# Side-chain substitutions in a minibinder against a Halomonas integron gene cassette protein

Target sequence: MPRLVKTTMEIGLQAQRDILFLTFKNERHDDDILGTHWEDHQGRQHVVEWLEANEIPWEPCVHAAPGKAPCCYQGSIYLAVAPDEDSPTYQKVLSFLEDETGECRFPSVDFWLYPFHLIEQHAGQC

Starting minibinder, 94 residues: KKFIYTMKDGSKLHLFLFRPIRKAKYLINAYLDEEDKPSRLYARIEVDVDEKGNSSVTVYFAEENPEFEEILDEFMRDLGFKGITYEFYYADSQ

Predicted structure:
């Protein structure tokens, strides 16, 4: 069976919680400000290597309207970690991705939270 | 709050609001769901809220579209963003 990349909305509905995910900006130029060349993205490769070395579960994800999968995967990844302030795993991920001032350490990498209450509200309109 | 808007041509515009771990910035991804086409990213919107609660909104999209701009403004105000200033950047705008 072909594997399907899940949308962040589907992931959140299944997990029944706020979810954490990463998006990646083009590193070389801004010719396509809405797209990314994820396959040779150095920041993404570095983050994935770190996640695997530290046994942090992750999956590819997409940002799409519910329904058909998008035609093109953009490199976004879901971090299968609850955003729990008391979790050592969450704190480890947070410390890796953000510096002491709360800025993201990797300028081509963005770290996001999709709140469950927004997932529910959006899904209820579909 | 309204997250799905119907465009004049019948396509559906989905606005996804994401929050960074840092409290003062937001991402909105606008995805267009057109009949018989895969869903596609239409615009990326970055929102920076200052200490006074004013919103600086930077909009990236491939083409100028006044219908989209009206929808975005409605969305921003429905969510309670205030003191809104927009900067628009188009991919082919030189």
């Amino acid at each position: 069976m072909p594997r399907l990349v899940k949308t962040t909305m589907e992931i959140g509905l299944q997990a029944q919680r706020d979810i954490l995910f990463l998006t990646f900006k083009n590193e070389r130029h801004d010719d396509d400000i809405l797209g990314t060349h994820w396959e040779d993205h150095q920041g993404r490769q570095h983050v994935v290597e770190w996640l695997e070395a530290n046994e942090i579960p992750w999956e590819p994800c997409v940002h799409a309207a519910p329904g058909k999968a998008p035609c093109c995967y953009q490199g976004s990844i879901y971090l299968a970690v609850a955003p729990d302030e008391d979790s050592p795993t969450y704190q480890k991920v947070l410390s890796f991705l953000e510096d002491e001032t709360g800025e993201c350490r990797f300028p081509s990498v963005d770290f996001w939270l999709y709140p469950f209450h927004l997932i529910e509200q959006h899904a209820g309109q579909c | 709050k309204k997250f799905i808007y119907t465009m004049k041509d019948g396509s559906k515009l989905h606005l996804f609001l994401f929050r960074p771990i840092r409290k003062a910035k937001y991402l909105i991804n606008a995805y267009l769901d057109e009949e018989d086409k895969p869903s596609r990213l239409y615009a990326r919107i970055e929102v920076d809220v200052d200490e006074k609660g004013n919103s600086s909104v930077t909009v990236y999209f491939a083409e100028e579209n006044p219908e989209f701009e009206e929808i975005l403004d409605e969305f921003m105000r429905d969510l309670g963003f205030k003191g809104i200033t927009y900067e628009f950047y188009y991919a082919d705008s030189q």

The target is an integron gene cassette protein from Halomonas, or possibly one domain of it. The site centres on a target strand carrying Phe111, Trp112, Leu113 and Tyr114, which meets the binder's second strand. A target helix adds Leu118, Gln121, His122 and Gln125, while surrounding loops supply His63 to Ala65, Cys71 and the stretch from Glu98 to Cys104.

All structures and outcomes here are computed predictions, and real binding may differ. Each variant alters the binder and is compared with the incumbent, the best design so far.

## 1. Phe3 to His

Binder Phe3, in the N-terminal loop, rests against target Leu118, Gln121, His122 and Gln125, with a backbone hydrogen bond to Gln125. With His here, the modelled interface deteriorates sharply, and the starting design stays.

The variant cannot be placed reliably on the target, so there are no new contacts to read. A smaller, more polar ring may cover the helix too poorly for this particular design.

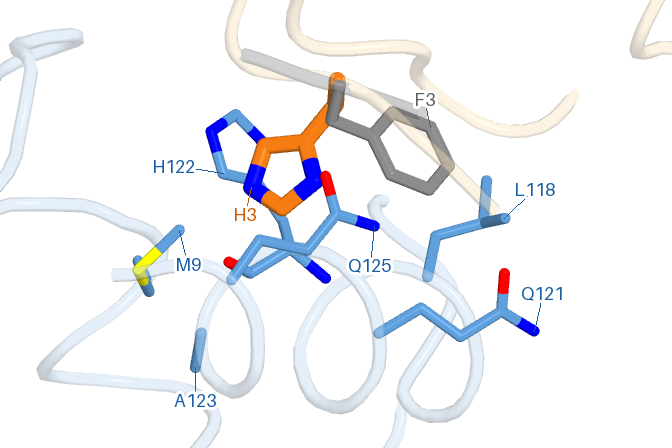
Phe3 (gray) to His (orange), overlaid on the starting pose, with target Leu118, Gln121, His122 and Gln125 among the residues in blue. These views use one predicted model apiece and draw its polar contacts as dashes; the text goes by what most predictions agree on, which may be fewer bonds.

## 2. Leu17 to Glu

Leu17, on the binder's second strand, makes a hydrophobic contact with target Leu118. The Glu variant comes out far behind in the prediction and is dropped.

Glu17 only grazes target Tyr114, Leu118 and His122. Binder Ile4, Phe16 and Tyr60 also lose their respective contacts with target His122, Tyr114 and Ile33. A carboxylate is costly to strip of water, which probably makes it a poor partner for a leucine.

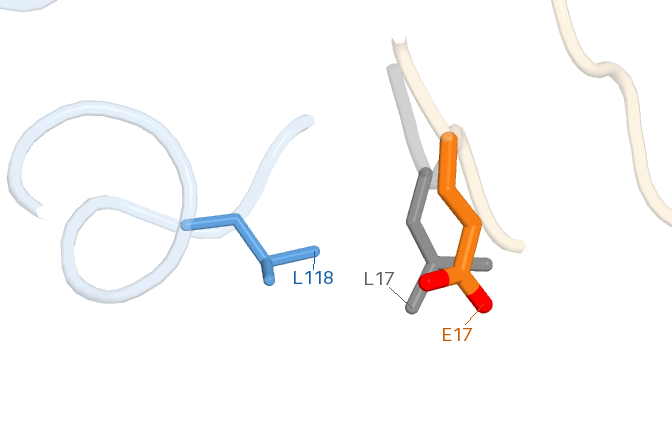
Leu17 to Glu, beside target Leu118.

## 3. Asn29 to Glu

Asn29, on the binder's third strand, lies just within reach of target His63. Substituting Glu improves the modelled interface greatly, and this variant becomes the incumbent.

Glu29 has equally little contact with His63, while binder Ser39 gains packing against target Ala65. The negative charge may suit the neighbourhood of the histidine, but the contacts do not explain so large a gain.

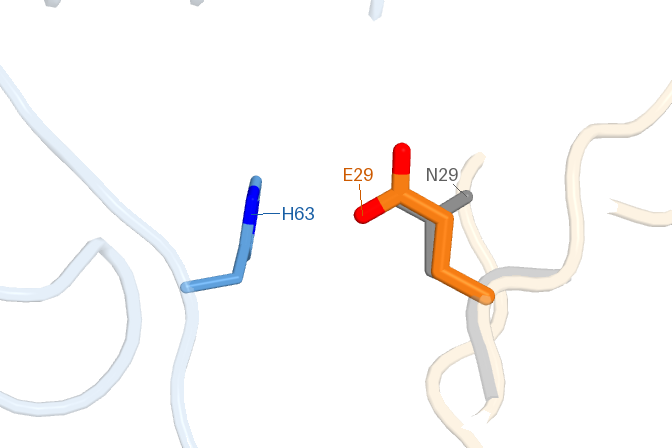
Asn29 to Glu, near target His63.

## 4. Asp92 to Lys

Asp92 sits in the binder's C-terminal loop, with no lasting target contact. Reversing its charge with Lys leaves the prediction about level, so Asp stays.

Lys92 finds no steady partner either, and is presumably too far from the target for its charge to matter.

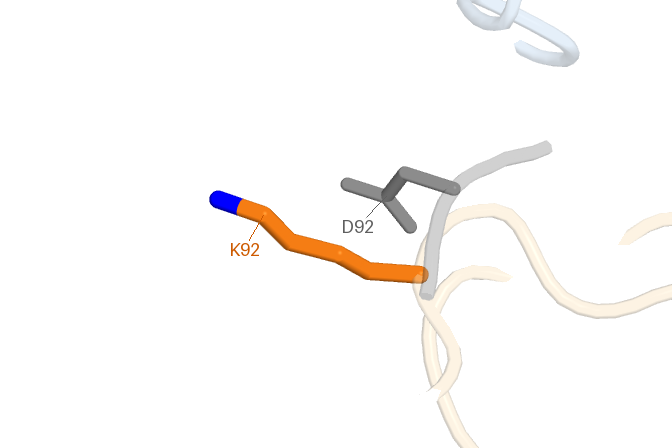
Asp92 to Lys, with no target residue near enough to show.

## 5. Ile4 to Leu

Ile4, on the binder's first strand, nestles against target His122, Gln125 and Cys126. Its isomer Leu puts the variant far behind in the prediction, and Ile is retained.

Leu4 touches Gln125 and makes a backbone hydrogen bond to it, but leaves His122 and Cys126. Binder Tyr31 also loses packing with target Ala64, and binder Ser39 with target Ala65. Moving the side chain's branch point seems to spoil the fit against the end of the helix.

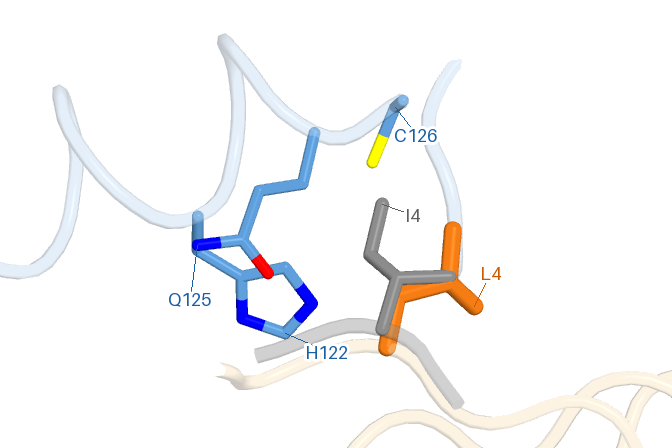
Ile4 to Leu, with target His122, Gln125 and Cys126.

## 6. Glu29 to His

The incumbent's Glu29 only brushes target His63. When His replaces it, the modelled interface deteriorates, so Glu is carried forward.

His29 does pack against His63, so closer contact alone is not enough. Since Glu outperforms both Asn and His, negative charge is a plausible reason for the preference, although no salt bridge is seen.

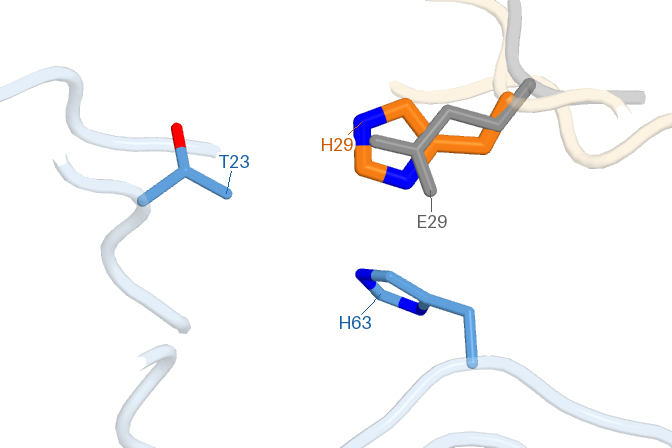
Glu29 to His, with target Thr23 and His63.

## 7. Pro20 to Arg

Pro20, in the loop after the binder's second strand, leans on target Trp112. The Arg variant comes out ahead in the prediction and takes over as incumbent, with Glu29 still in place.

Arg20 keeps the Trp112 contact, forms a salt bridge with target Glu98, and hydrogen bonds to the target backbone at Gly102 and Phe111. Binder Lys25 also gains a salt bridge with target Glu103. Arginine likely suits this spot because its aliphatic stem can lie against the indole while its charged tip reaches the acidic loop.

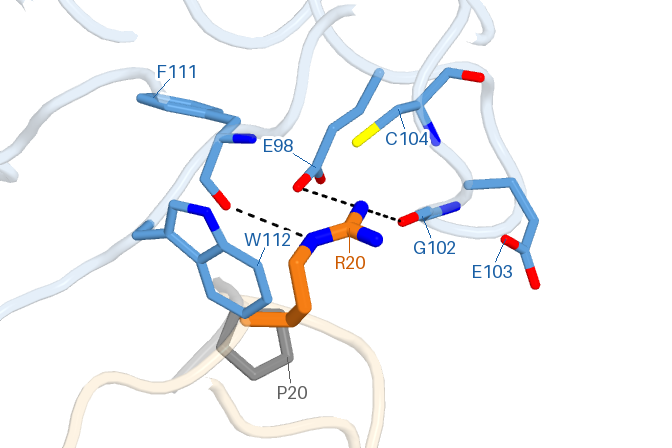
Pro20 to Arg, among target Glu98, Gly102, Glu103, Phe111 and Trp112.

## 8. Phe3 to His

In the current incumbent, binder Phe3 contacts target Gln121, His122 and Gln125. Substituting His on this background makes no appreciable difference to the prediction, and Phe stays.

His3 packs against those residues and target Leu118, keeps the backbone hydrogen bond to Gln125, and adds a hydrogen bond to Gln121. Binder Phe16 loses touch with target His63. The same substitution is very costly in variant 1, so Glu29 and Arg20 may now anchor the binder well enough to absorb it.

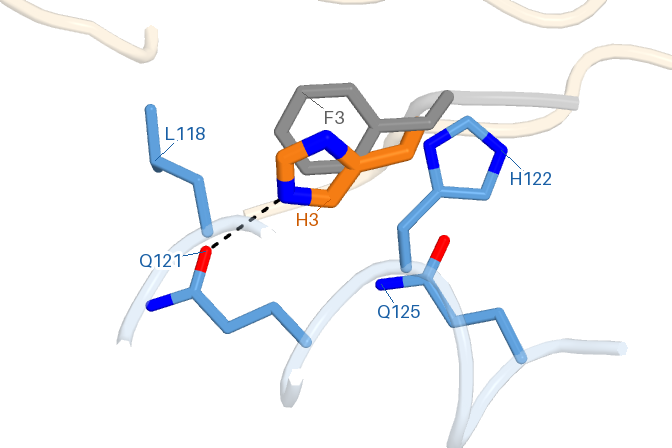
Phe3 to His, against target Leu118, Gln121, His122 and Gln125.

## 9. Ile4 to Asn

Binder Ile4 still lies against target His122, Gln125 and Cys126. With polar Asn, the modelled interface holds roughly steady, and the incumbent stands.

Asn4 hydrogen bonds to His122 and the backbone of Gln125, while packing elsewhere shifts in both directions. These bonds may compensate for the lost hydrophobic contact. Unlike Leu, Asn still engages His122, though the two are tested on different incumbents, which weakens the comparison.

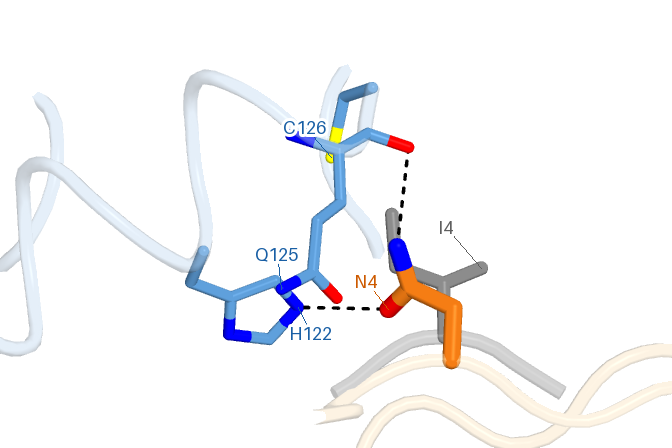
Ile4 to Asn, next to target His122, Gln125 and Cys126.

## 10. Leu17 to Val

Binder Leu17, the partner of target Leu118, is shortened to Val. The variant finishes about even in the prediction and is not adopted.

Val17 still reaches Leu118, and binder Leu41 picks up target Leu34. Taken with the Glu result, this suggests that nonpolar character matters more here than exact length.

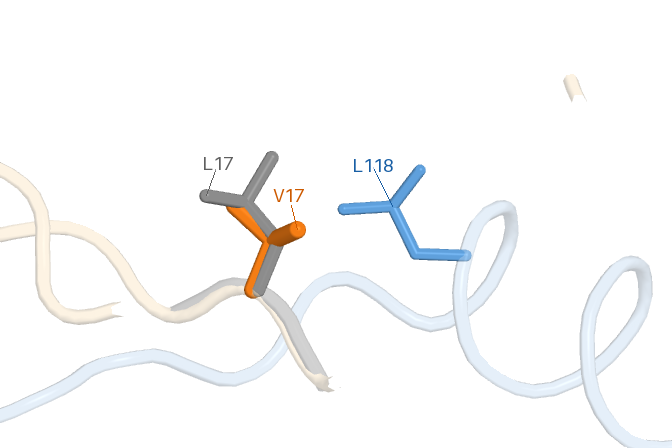
Leu17 to Val, facing target Leu118.

## 11. Phe3 to Ser

Replacing binder Phe3 with Ser removes the ring that covers target Gln121, His122 and Gln125. The modelled interface fares about the same, so Phe remains.

Ser3 hydrogen bonds to His122 and Gln125 and preserves the backbone bond to Gln125. Binder Ile4 adds its own backbone bond to that residue, while binder Phe16 loses target His63 and Tyr114. Polar contacts can apparently stand in for aromatic packing on this background.

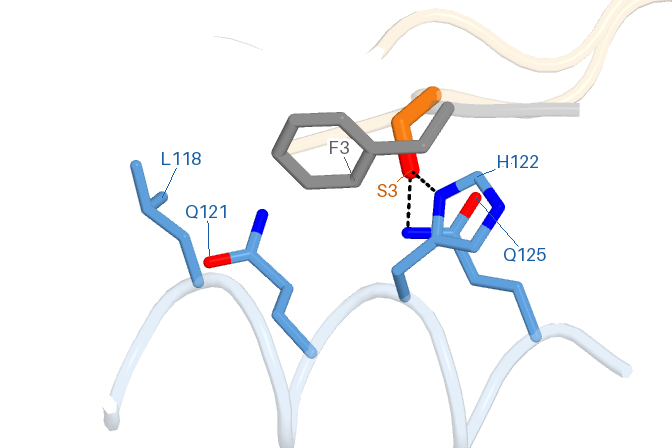
Phe3 to Ser, with target Leu118, Gln121, His122 and Gln125.

## 12. Leu27 to Trp

Leu27, on the binder's third strand, sits against target Trp112. Enlarging it to Trp leaves the variant neither ahead nor behind in the prediction, and Leu is kept.

Trp27 meets the same residue and gains no other partner. Leucine probably already supplies the useful packing.

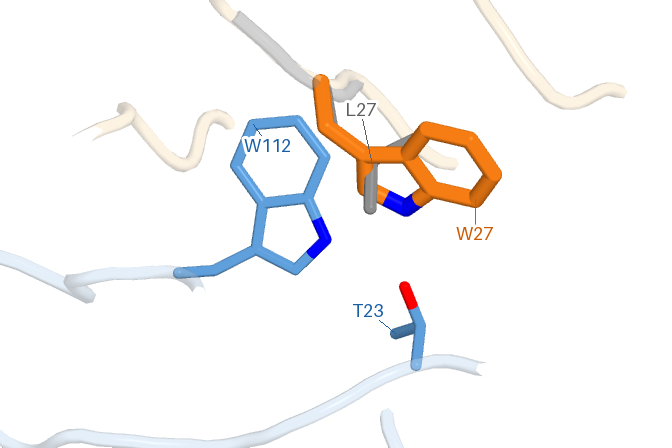
Leu27 to Trp, near target Thr23 and Trp112.

## 13. Phe16 to Gln

Phe16, on the binder's second strand, spans target Met9, His63, Tyr114 and His122. The prediction hardly moves with Gln, and the incumbent is unchanged.

Gln16 retains only Tyr114 and His122. Meanwhile, binder His14, Ser39 and Leu41 gain packing with target Pro66, Ala65 and Leu34, respectively. These adjustments may offset the missing ring.

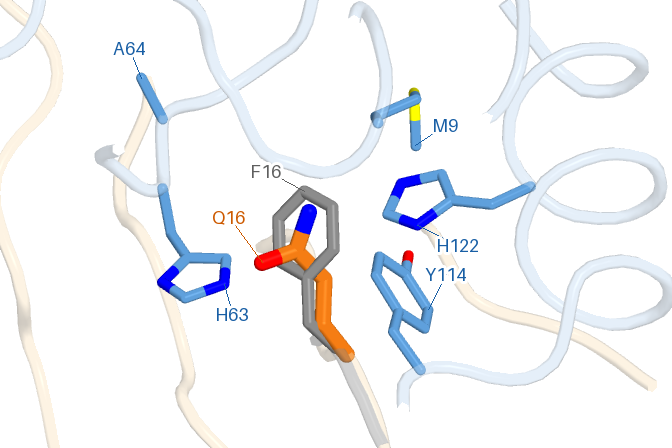
Phe16 to Gln, among target Met9, His63, Tyr114 and His122.

## 14. Phe3 to Leu

Here binder Phe3, lying along target Gln121, His122 and Gln125, becomes aliphatic Leu. The result is effectively a tie in the prediction, which leaves Phe in place.

Leu3 packs with Gln121 and His122 and keeps the backbone hydrogen bond to Gln125. That bond survives with His, Ser and Leu on this incumbent, which may help explain the position's tolerance.

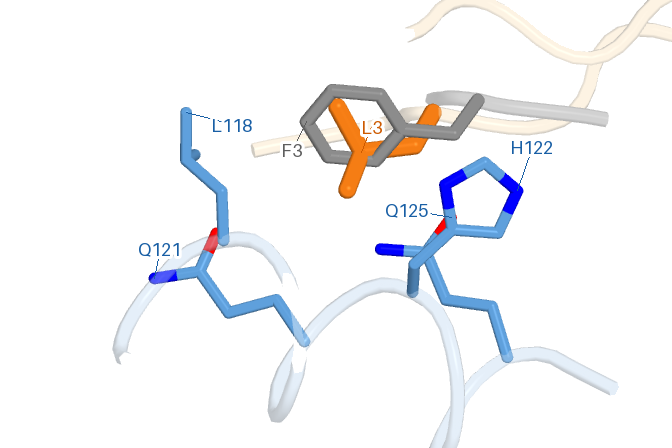
Phe3 to Leu, alongside target Leu118, Gln121, His122 and Gln125.

## 15. Tyr31 to His

Tyr31, on the binder's third strand, contacts target His63 and Ala64. With His, the modelled interface neither improves nor deteriorates noticeably, so Tyr stays.

The smaller ring only skims His63, while binder Leu41 gains contact with target Leu34. The tyrosine's packing appears to be either a modest contribution or one that is easily replaced.

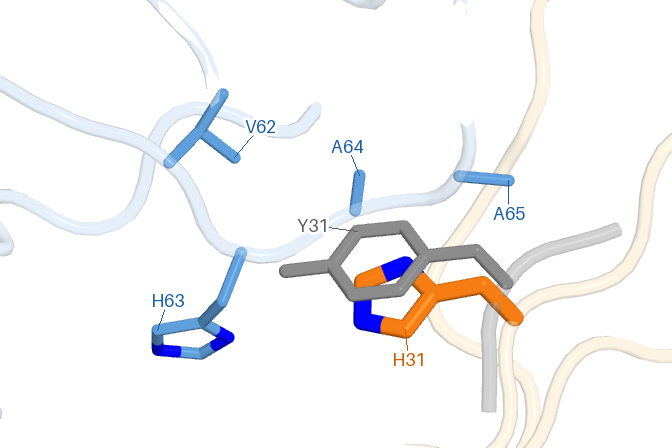
Tyr31 to His, beside target Val62, His63, Ala64 and Ala65.

## 16. Leu41 to Tyr

Leu41, on the binder's fourth strand, shares a main-chain hydrogen bond with target Cys71. The Tyr variant comes out roughly level in the prediction and is set aside.

Tyr41 has no persistent target contact, and binder Phe16 loses target His63. The bond to Cys71 therefore seems dispensable.

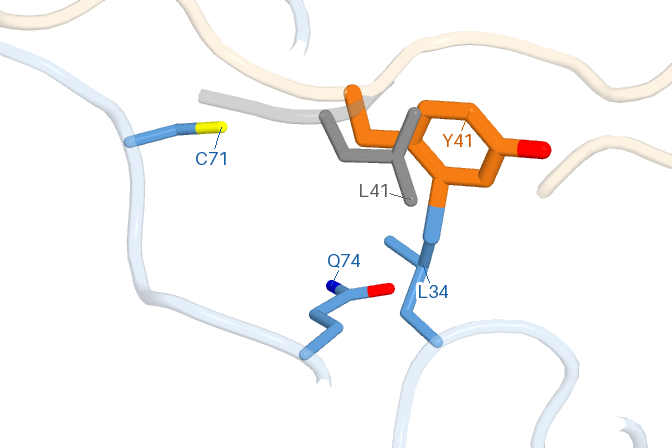
Leu41 to Tyr, with target Leu34, Cys71 and Gln74.

## 17. Arg19 to Trp

Arg19 ends the binder's second strand, where it lies against target Leu113 and pairs with it backbone to backbone. Substituting Trp leaves the prediction essentially unchanged, and Arg is retained.

Trp19 preserves both interactions and extends to target Pro115 and His117. The extra packing brings no net gain, which suggests that backbone pairing is this position's main job.

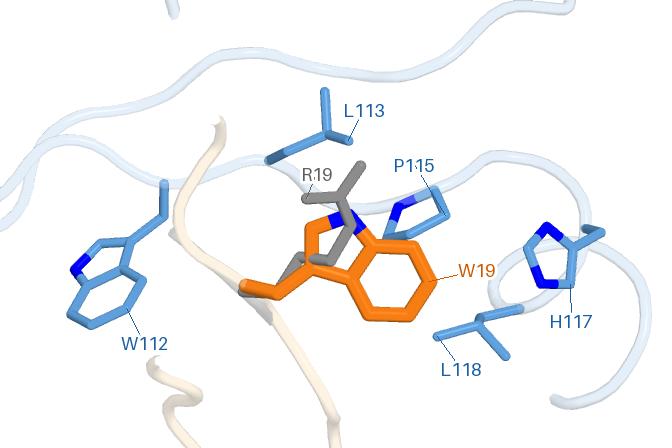
Arg19 to Trp, with target Leu113, Pro115, His117 and their neighbours.

## The best design and what the target favors

The best design is variant 7, which carries Asn29 to Glu and Pro20 to Arg. It comes out far ahead of the start in the prediction, and its interface is modelled with confidence.

Final sequence: KKFIYTMKDGSKLHLFLFRRIRKAKYLIEAYLDEEDKPSRLYARIEVDVDEKGNSSVTVYFAEENPEFEEILDEFMRDLGFKGITYEFYYADSQ

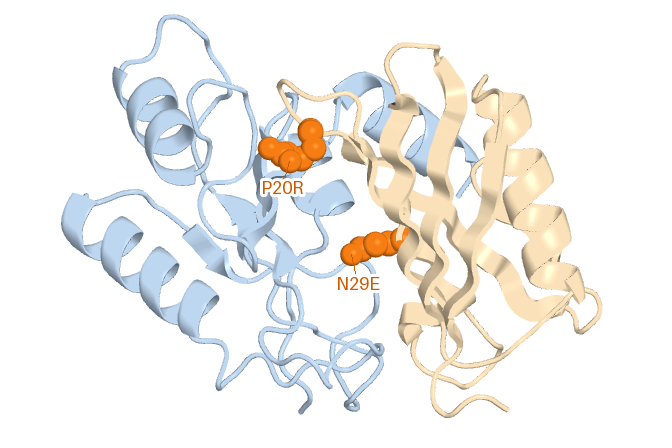
The final complex, with the target pale blue, the binder pale orange, and binder Glu29 and Arg20 as orange spheres.

The predictions favor a binder strand that pairs with target Leu113 through position 19 and has nonpolar side chains around it. Leu or Val at binder position 17 suits target Leu118, and Leu suffices at position 27 against target Trp112. Binder Phe18 contacts target Phe21, His63, Trp112 and Tyr114, though no variant tests its importance.

Around that core, the predictions favor Glu at binder position 29, near target His63, and Arg at position 20, bridging target Trp112 and Glu98. In the final model, binder Arg22, Lys23 and Lys25 also form salt bridges with the target's acidic loop.

At the target helix, they favor a binder residue 4 that engages His122, as Ile does by packing and Asn by hydrogen bonding. Phe is the safest choice at position 3, although His, Ser and Leu are tolerated once Glu29 and Arg20 are present. The predictions argue against Glu at binder position 17, Leu at 4, and Asn or His at 29, and they give no reward for large aromatic side chains at 19, 27 or 41.